Shaping a minibinder against a Sesamum pectinesterase inhibitor domain

The starting design was a helical minibinder of 87 residues, modelled against a mostly helical face of a pectinesterase inhibitor domain-containing protein from Sesamum. All structures and outcomes here came from computer prediction, with no assay behind them.

The target, possibly one domain of the full protein: MNAAVKQVQQFSATSVAKRLKDPPTDDCAKKALLLCEEAYKKAVEMLNKGVESVSAGDFVQAKKNSRTFINYIDACDDSFGEFRNFGDWARGVGGDCLGKIAKYV

The starting design: SVEELRDALRFLQGYFPEEKSEEQVEAAVKELRKRGDEESARELEEAYEAARAAREEYEKNPGDEEALRNYATKYAYLILLYDFANH

In silico complex, binder last:
Amino acid sequence: MNAAVKQVQQFSATSVAKRLKDPPTDDCAKKALLLCEEAYKKAVEMLNKGVESVSAGDFVQAKKNSRTFINYIDACDDSFGEFRNFGDWARGVGGDCLGKIAKYV
Amino acid sequence: SVEELRDALRFLQGYFPEEKSEEQVEAAVKELRKRGDEESARELEEAYEAARAAREEYEKNPGDEEALRNYATKYAYLILLYDFANH
């Protein structure tokens, strides 16, 4: 498991999970945090698939995985703005690292 | 197409030049190990060695499309892991 995947998983396991347990979290914030938790889980799946696709030489698929990863990061940011700094970093992983590899397709 | 593969490889080599790759990969591996991330360090080392082996095979058979495709694939994967380590 590469360093970028570990960092996304670590942020979800520490920051998102802790924020969900932190009283007094209102009902709107709870719903947004649960959306972010699911979005980050799916983002990790897309990042892993993108890495696998590059390793297999399937750059068309890697490009799709990069886009889908970024969409999941955006879904959390659109619903819950407290994690925007992490979201900015994560979009760099999906775009500047993974997406750059597939730029020519 | 073979032309698209050559263009892709040329782009990647311009972005991440072969002549500097050993030094840069060694530095990134060292930093990953300093952080205690032995798994990522080993993955990056293996990617470097695979890309080097694929380059050597391609250079023996420059007209071989499969060798070109394999080299481009291994080199792209190396760059991806390198960029992840430095991001």
């Amino acid at each position: 498991m590469n360093a970028a995947v570990k960092q996304v998983q670590q942020f979800s396991a520490t920051s998102v999970a802790k924020r969900l347990k932190d009283p007094p979290t209102d009902d709107c914030a709870k719903k947004a945090l649960l959306l972010c938790e699911e979005a980050y889980k799916k983002a990790v799946e897309m990042l892993n698939k993108g890495v696998e696709s590059v390793s297999a030489g399937d750059f068309v698929q890697a490009k799709k995985n990069s886009r889908t990863f970024i969409n999941y990061i955006d879904a959390c940011d659109d619903s819950f703005g407290e994690f925007r700094n992490f979201g900015d970093w994560a979009r760099g992983v999906g775009g500047d690292c993974l997406g750059k590899i597939a730029k020519y397709v | 197409s073979v032309e698209e593969l050559r263009d892709a490889l040329r782009f990647l080599q311009g972005y991440f030049p072969e002549e500097k790759s050993e030094e840069q990969v060694e530095a990134a591996v060292k930093e990953l190990r300093k952080r205690g991330d032995e798994e990522s360090a080993r993955e990056l080392e293996e990617a470097y060695e695979a890309a080097r082996a694929a380059r050597e095979e391609y250079e023996k058979n420059p007209g071989d499309e499969e060798a070109l495709r394999n080299y481009a694939t291994k080199y792209a994967y190396l760059i991806l892991l390198y960029d992840f380590a430095n991001h």

The binder's fourth helix formed the middle of the interface, laying Leu80 and Phe84 on a hydrophobic patch around the target's Val51 and Cys97. On one flank, the binder's Asp37 and Glu39 formed salt bridges with target Lys6. On the other, its first helix met target Lys100 and Tyr104. Each variant was built on and compared with the best design so far, called the reference.

The first variant changed alanine 8 to methionine in the binder's first helix, where the alanine only grazed target Tyr104. When this change was introduced, predicted binding declined sharply. The binder could no longer be placed with confidence, perhaps because these surroundings did not accommodate a longer side chain.

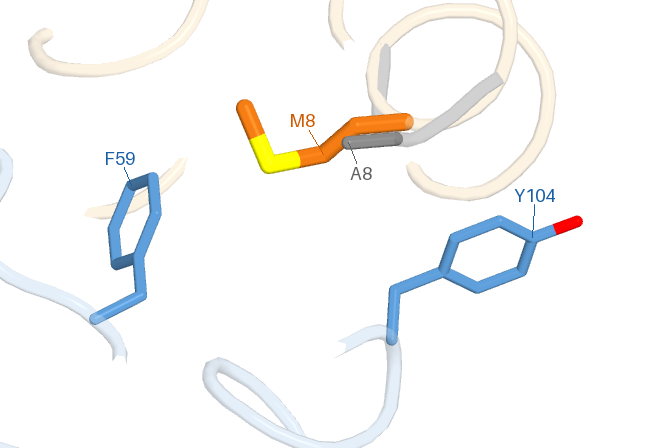
Alanine 8 to methionine is overlaid on the earlier pose near target Phe59 and Tyr104, with the old side chain gray, the new one orange and target residues blue. Here and below, any dashes link polar atoms that lie close in one sampled model; the discussion ignores those that don't recur across predictions.

Next came arginine 69 to tyrosine, at a fourth-helix position with no lasting hold on the target. The predicted affinity came back about level, and the reference stayed. The tyrosine made a hydrogen bond to the backbone of target Ala56, but a peripheral bond that competes with water may be worth little.

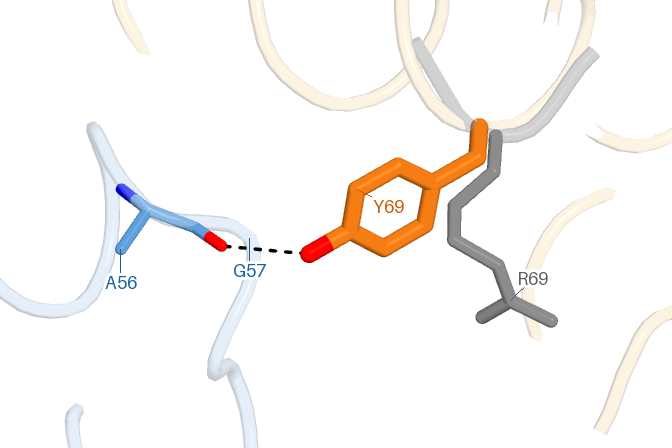
Arginine 69 to tyrosine is shown with target Ala56 and Gly57.

One variant combined phenylalanine 11 to leucine, leucine 80 to alanine and phenylalanine 84 to tryptophan. The binder's Phe11 had rested on target Tyr104, while its Leu80 and Phe84 covered the central patch. Predicted binding after these changes deteriorated badly, and no reliable arrangement emerged. Alanine may have left a hollow and tryptophan may have crowded its neighbours, though their effects could not be separated.

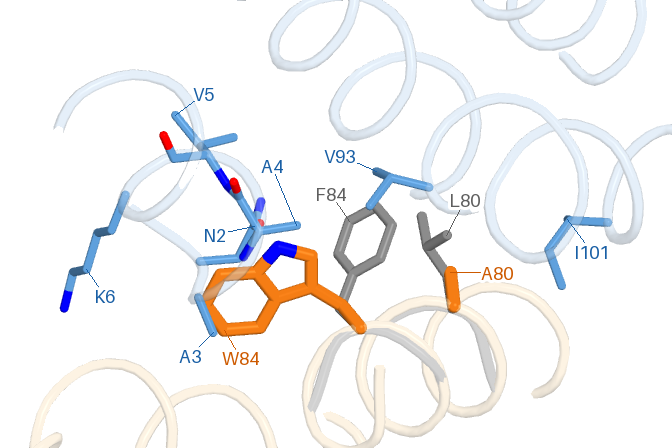
Phenylalanine 84 to tryptophan and leucine 80 to alanine are overlaid on the earlier pose near target Asn2, Ala4, Val93 and Ile101.

Alanine 76 to asparagine altered a fourth-helix residue that sat against target Phe59. With asparagine introduced, modelled binding fell steeply, and the binder's position became uncertain. A larger, polar amide probably suited the aromatic ring less well than a methyl group, and asparagine is also a poorer helix former.

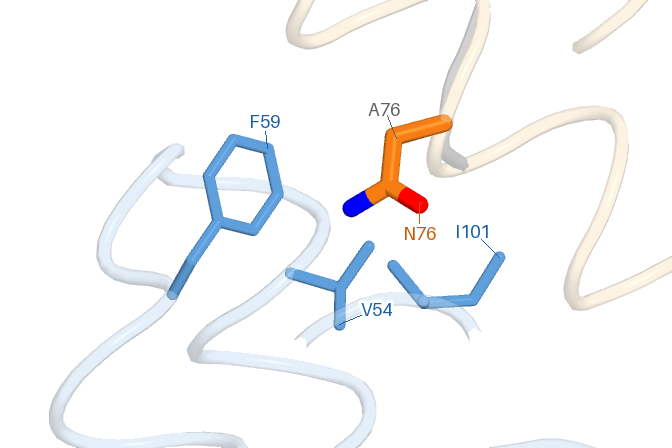
Alanine 76 to asparagine is overlaid on the earlier pose near target Val54, Phe59 and Ile101.

Phenylalanine 11 to leucine was then tried alone, replacing the ring that lay on target Tyr104. The predicted affinity went up, and this variant became the reference. Leucine itself only brushed Tyr104, but the binder's Leu12 and Tyr15 now packed against that ring, suggesting that a smaller residue let its neighbours settle closer. The earlier triple variant had therefore probably suffered from its changes at positions 80 and 84.

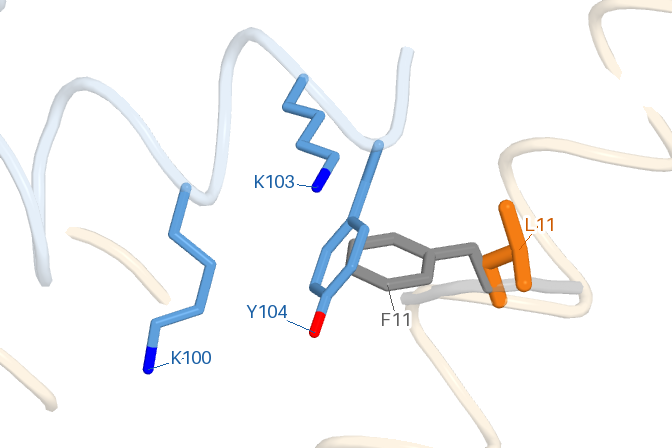
Phenylalanine 11 to leucine is shown with target Lys100, Lys103 and Tyr104.

Another variant joined glutamate 39 to tyrosine, leucine 80 to proline and histidine 87 to glycine. The glutamate had held target Met1 and Lys6, the leucine had covered the central patch, and the histidine had hydrogen bonded to the backbone of target Trp89 and Val93. Computed binding after these changes was far weaker, with no dependable model of the complex. Proline tends to break helices, making it a natural suspect, but any of the changes could have contributed.

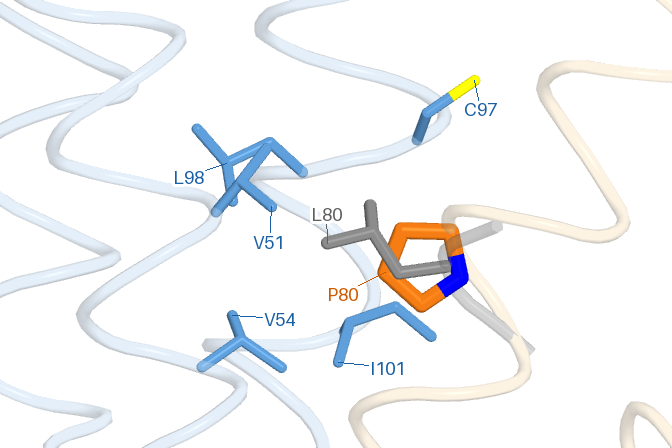
Leucine 80 to proline is overlaid on the earlier pose near target Val51, Val54, Cys97, Leu98 and Ile101.

Tyrosine 15 to valine, threonine 73 to histidine and phenylalanine 84 to threonine also came together. On the target, the tyrosine had touched Lys100 and Tyr104, the threonine Gly57, and the phenylalanine Asn2, Ala4, Val51, Val93 and Cys97. When these entered the reference, predicted binding dropped sharply, and the binder found no convincing placement. Replacing large aromatic residues with short, branched ones plausibly removed needed packing, though no single change could be blamed.

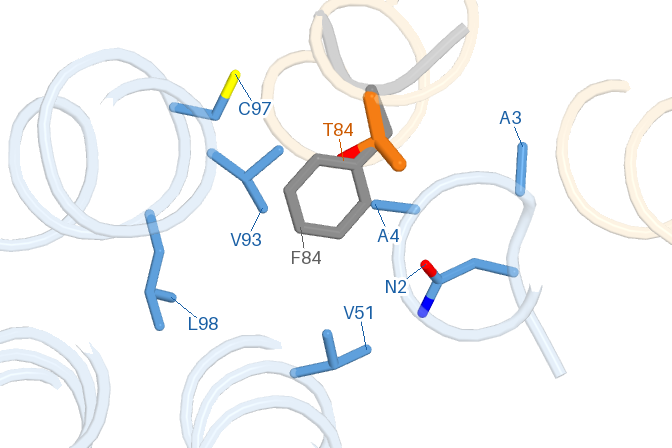
Phenylalanine 84 to threonine is overlaid on the earlier pose near target Ala4, Val51, Val93 and Cys97.

Glutamate 39 to isoleucine, in the third helix, replaced a salt bridge to target Lys6 and a hydrogen bond to the backbone of target Met1. The predicted affinity went down, and the glutamate was kept. Isoleucine made only glancing contact with either residue. The likely cost was the lost polar interactions, which a hydrocarbon side chain cannot supply.

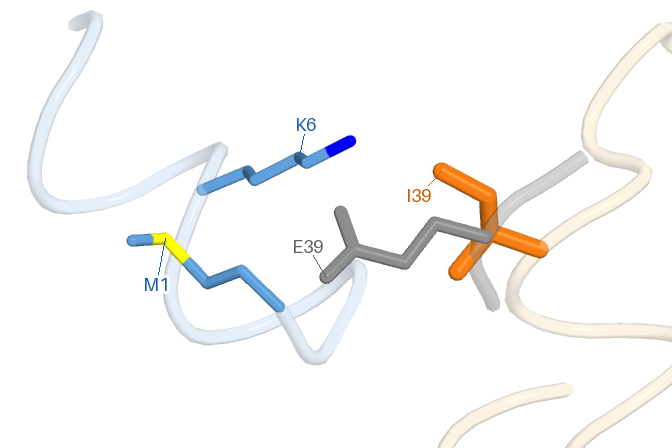
Glutamate 39 to isoleucine is shown with target Met1 and Lys6.

Alanine 8 to methionine returned, now in the binder carrying Leu11, where the alanine rested on target Val105. Predicted binding after the change deteriorated greatly. There was no trustworthy structure to inspect, but leucine at position 11 was apparently not enough to make methionine acceptable.

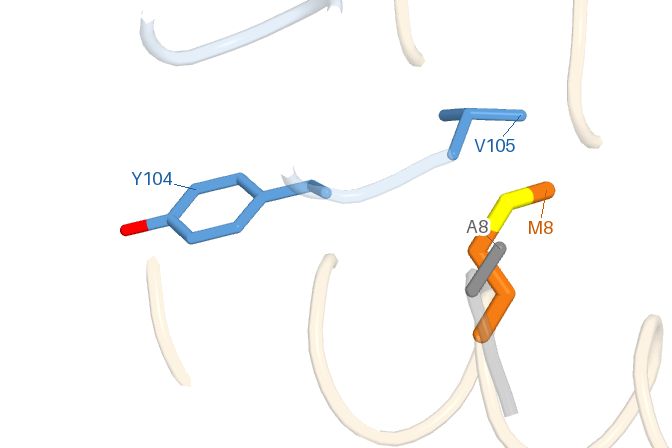
Alanine 8 to methionine is overlaid on the earlier pose near target Tyr104 and Val105.

Phenylalanine 84 to methionine changed the fourth-helix residue lying on target Asn2, Ala4, Val51, Val93 and Cys97. When it was introduced, predicted binding improved, and the variant became the reference. Methionine kept the target's Ala4, Val51 and Cys97 and newly reached Leu47, although the binder's Glu43 lost its hydrogen bond to target Met1. A flexible hydrophobic chain may have followed this surface better than a rigid ring.

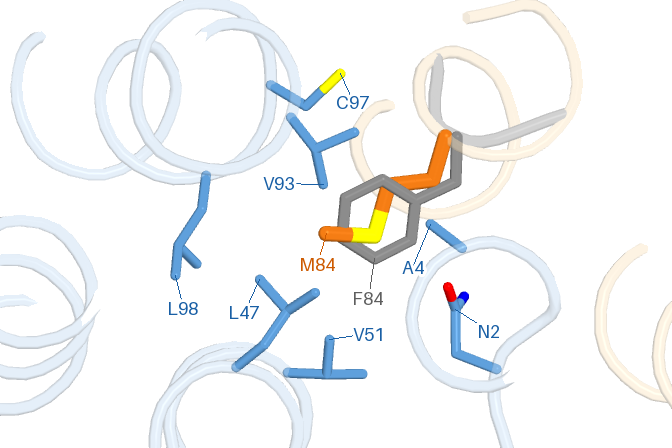
Phenylalanine 84 to methionine is shown with target Ala4, Leu47, Val51, Val93 and Cys97.

The next variant combined alanine 8 to methionine, leucine 11 to aspartate and threonine 73 to valine. The old residues had touched target Val105, Tyr104 and Gly57, respectively. The predicted affinity rose, and all three changes were carried forward.

The binder's Met8 now lay against target Phe59 and Tyr104, its Asp11 packed on and hydrogen bonded to that tyrosine, and its Val73 stayed on target Gly57. Elsewhere, binder Asp83 gained a salt bridge to target Lys100, binder Ser40 packed on target Ala3, and binder Glu43 recovered its hydrogen bond. The binder's Tyr15 and Ala76 let go of target Tyr104 and Phe59, the same rings the methionine now touched. Since methionine alone had twice fared badly, it seemed to depend on one or both companions, and the gain belonged to the combination.

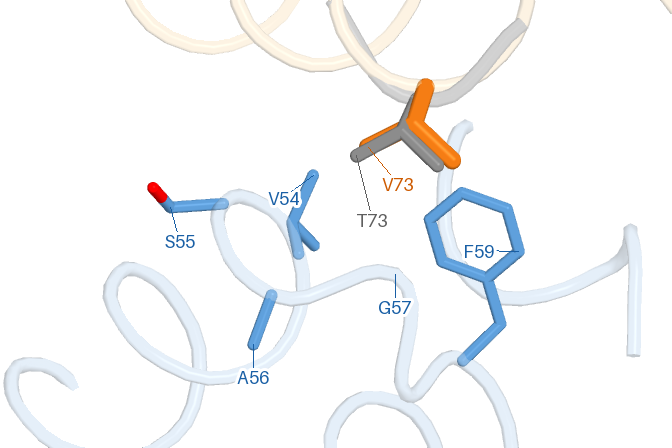
Threonine 73 to valine is shown with target Val54, Ser55, Gly57 and Phe59.

Serine 40 to methionine replaced a third-helix residue that sat against target Ala3 and hydrogen bonded to its backbone. Modelled binding after this change was much poorer. Methionine packed on target Asn2 and Ala3 without that bond. Farther away, binder Ala76 regained target Phe59, while binder Asp11 lost its hydrogen bond to target Tyr104, suggesting that the extra bulk had shifted the whole binder.

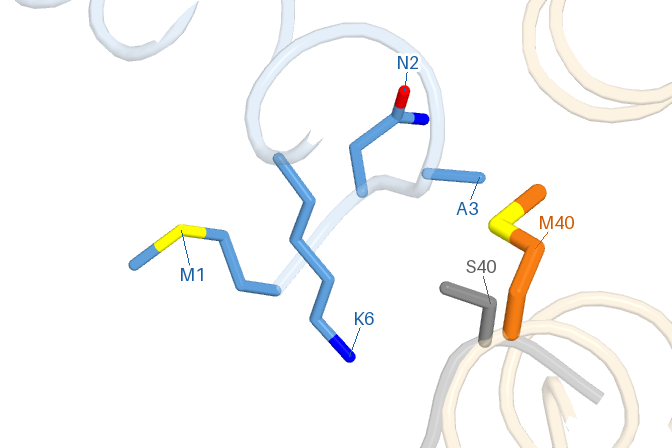
Serine 40 to methionine is shown with target Met1, Asn2, Ala3 and Lys6.

Glutamate 43 to glutamine removed the charge from a third-helix residue hydrogen bonded to the backbone of target Met1. When it was introduced, predicted binding held roughly steady, and the reference was unchanged. Glutamine only skimmed target Met1 and Asn2. The bond was probably dispensable, consistent with its absence when methionine first arrived at position 84.

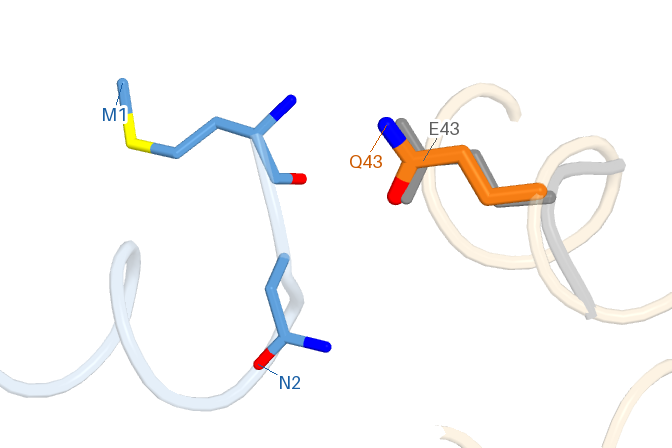
Glutamate 43 to glutamine is shown with target Met1 and Asn2.

Histidine 87 to isoleucine altered the binder's C-terminal residue, which bonded to the backbone of target Trp89 and Val93 and also lay against Gly92 and Cys97. The predicted affinity came back far lower. Isoleucine kept no stable contact, and the binder also lost its Asp11 hydrogen bond and Asp83 salt bridge. Histidine, offering both a flat ring and polar atoms, may have pinned this end and steadied the rest.

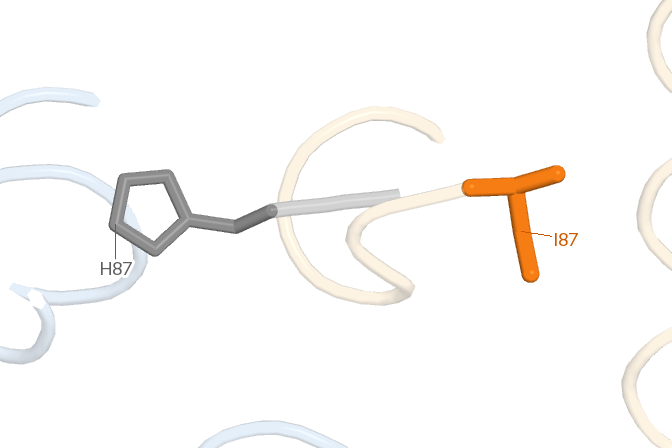
Histidine 87 to isoleucine is shown with the old binder overlaid on the new pose and no target residue near enough to draw.

Aspartate 11 to isoleucine replaced the binder's hydrogen bonding partner for target Tyr104. Expected binding after the change deteriorated severely, leaving no clear placement. Phenylalanine and leucine had both been workable here alongside Ala8, so hydrophobicity alone was an unlikely cause. The binder's Met8 may have needed the aspartate, or isoleucine's branching near the backbone may have fitted poorly.

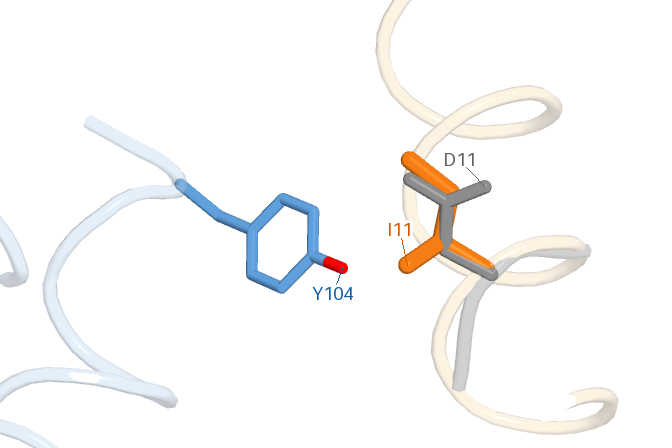
Aspartate 11 to isoleucine is overlaid on the earlier pose near target Tyr104.

Leucine 81 to phenylalanine enlarged a fourth-helix residue that hardly reached target Asn2 and Val51. When it was introduced, predicted binding declined steeply, and the complex could not be modelled reliably. Such faint contacts did not explain the result, though the ring might have disturbed the binder's own packing.

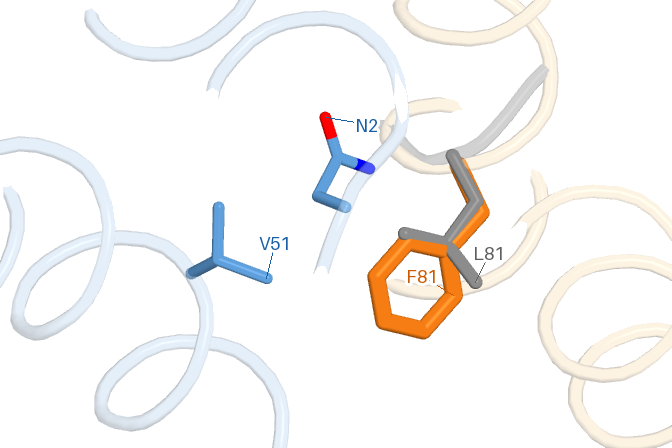
Leucine 81 to phenylalanine is overlaid on the earlier pose near target Asn2 and Val51.

The best design overall differed from the start by alanine 8 to methionine, phenylalanine 11 to aspartate, threonine 73 to valine and phenylalanine 84 to methionine. Its interface was modelled with confidence, and its predicted binding was far better than that of the starting design.

The final design: SVEELRDMLRDLQGYFPEEKSEEQVEAAVKELRKRGDEESARELEEAYEAARAAREEYEKNPGDEEALRNYAVKYAYLILLYDMANH

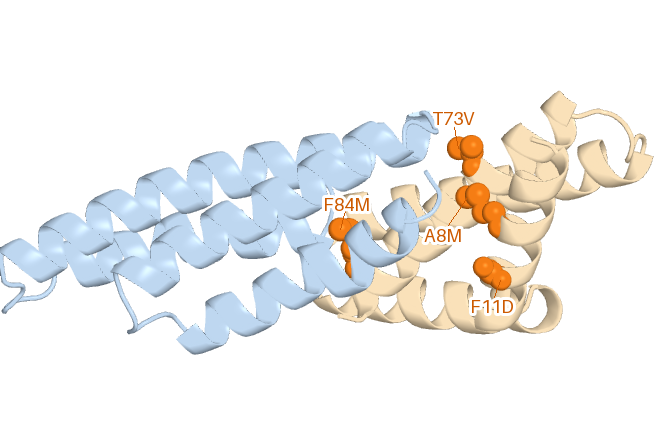
The whole final complex is shown with the target pale blue, the binder pale orange and side chains that differ from the start as orange spheres.

Against this target, the predictions favored an unbroken helix laying hydrophobic side chains across the target's Leu47, Val51, Val54, Cys97, Leu98 and Ile101. The binder's Leu80 and flexible Met84 formed that core, supported by its Tyr77 and Ile79. Around it, they favored polar anchors: an acid at binder position 39 for target Lys6, a small hydrogen bonding residue at 40 for target Ala3, and histidine at 87 for the backbone of target Trp89 and Val93. Near target Phe59 and Tyr104, they favored the binder's Met8 and Asp11 as a set with its Val73. Binder positions 43 and 69 tolerated the changes tried.

The predictions argued against swapping those polar anchors for hydrophobic residues, and against asparagine at 76, phenylalanine at 81, or methionine at 8 without its companions. Combinations that put alanine or proline at 80, or threonine or tryptophan at 84, also fared poorly. In the models, this target preferred a closely fitted hydrophobic centre held in place by polar contacts at its rim.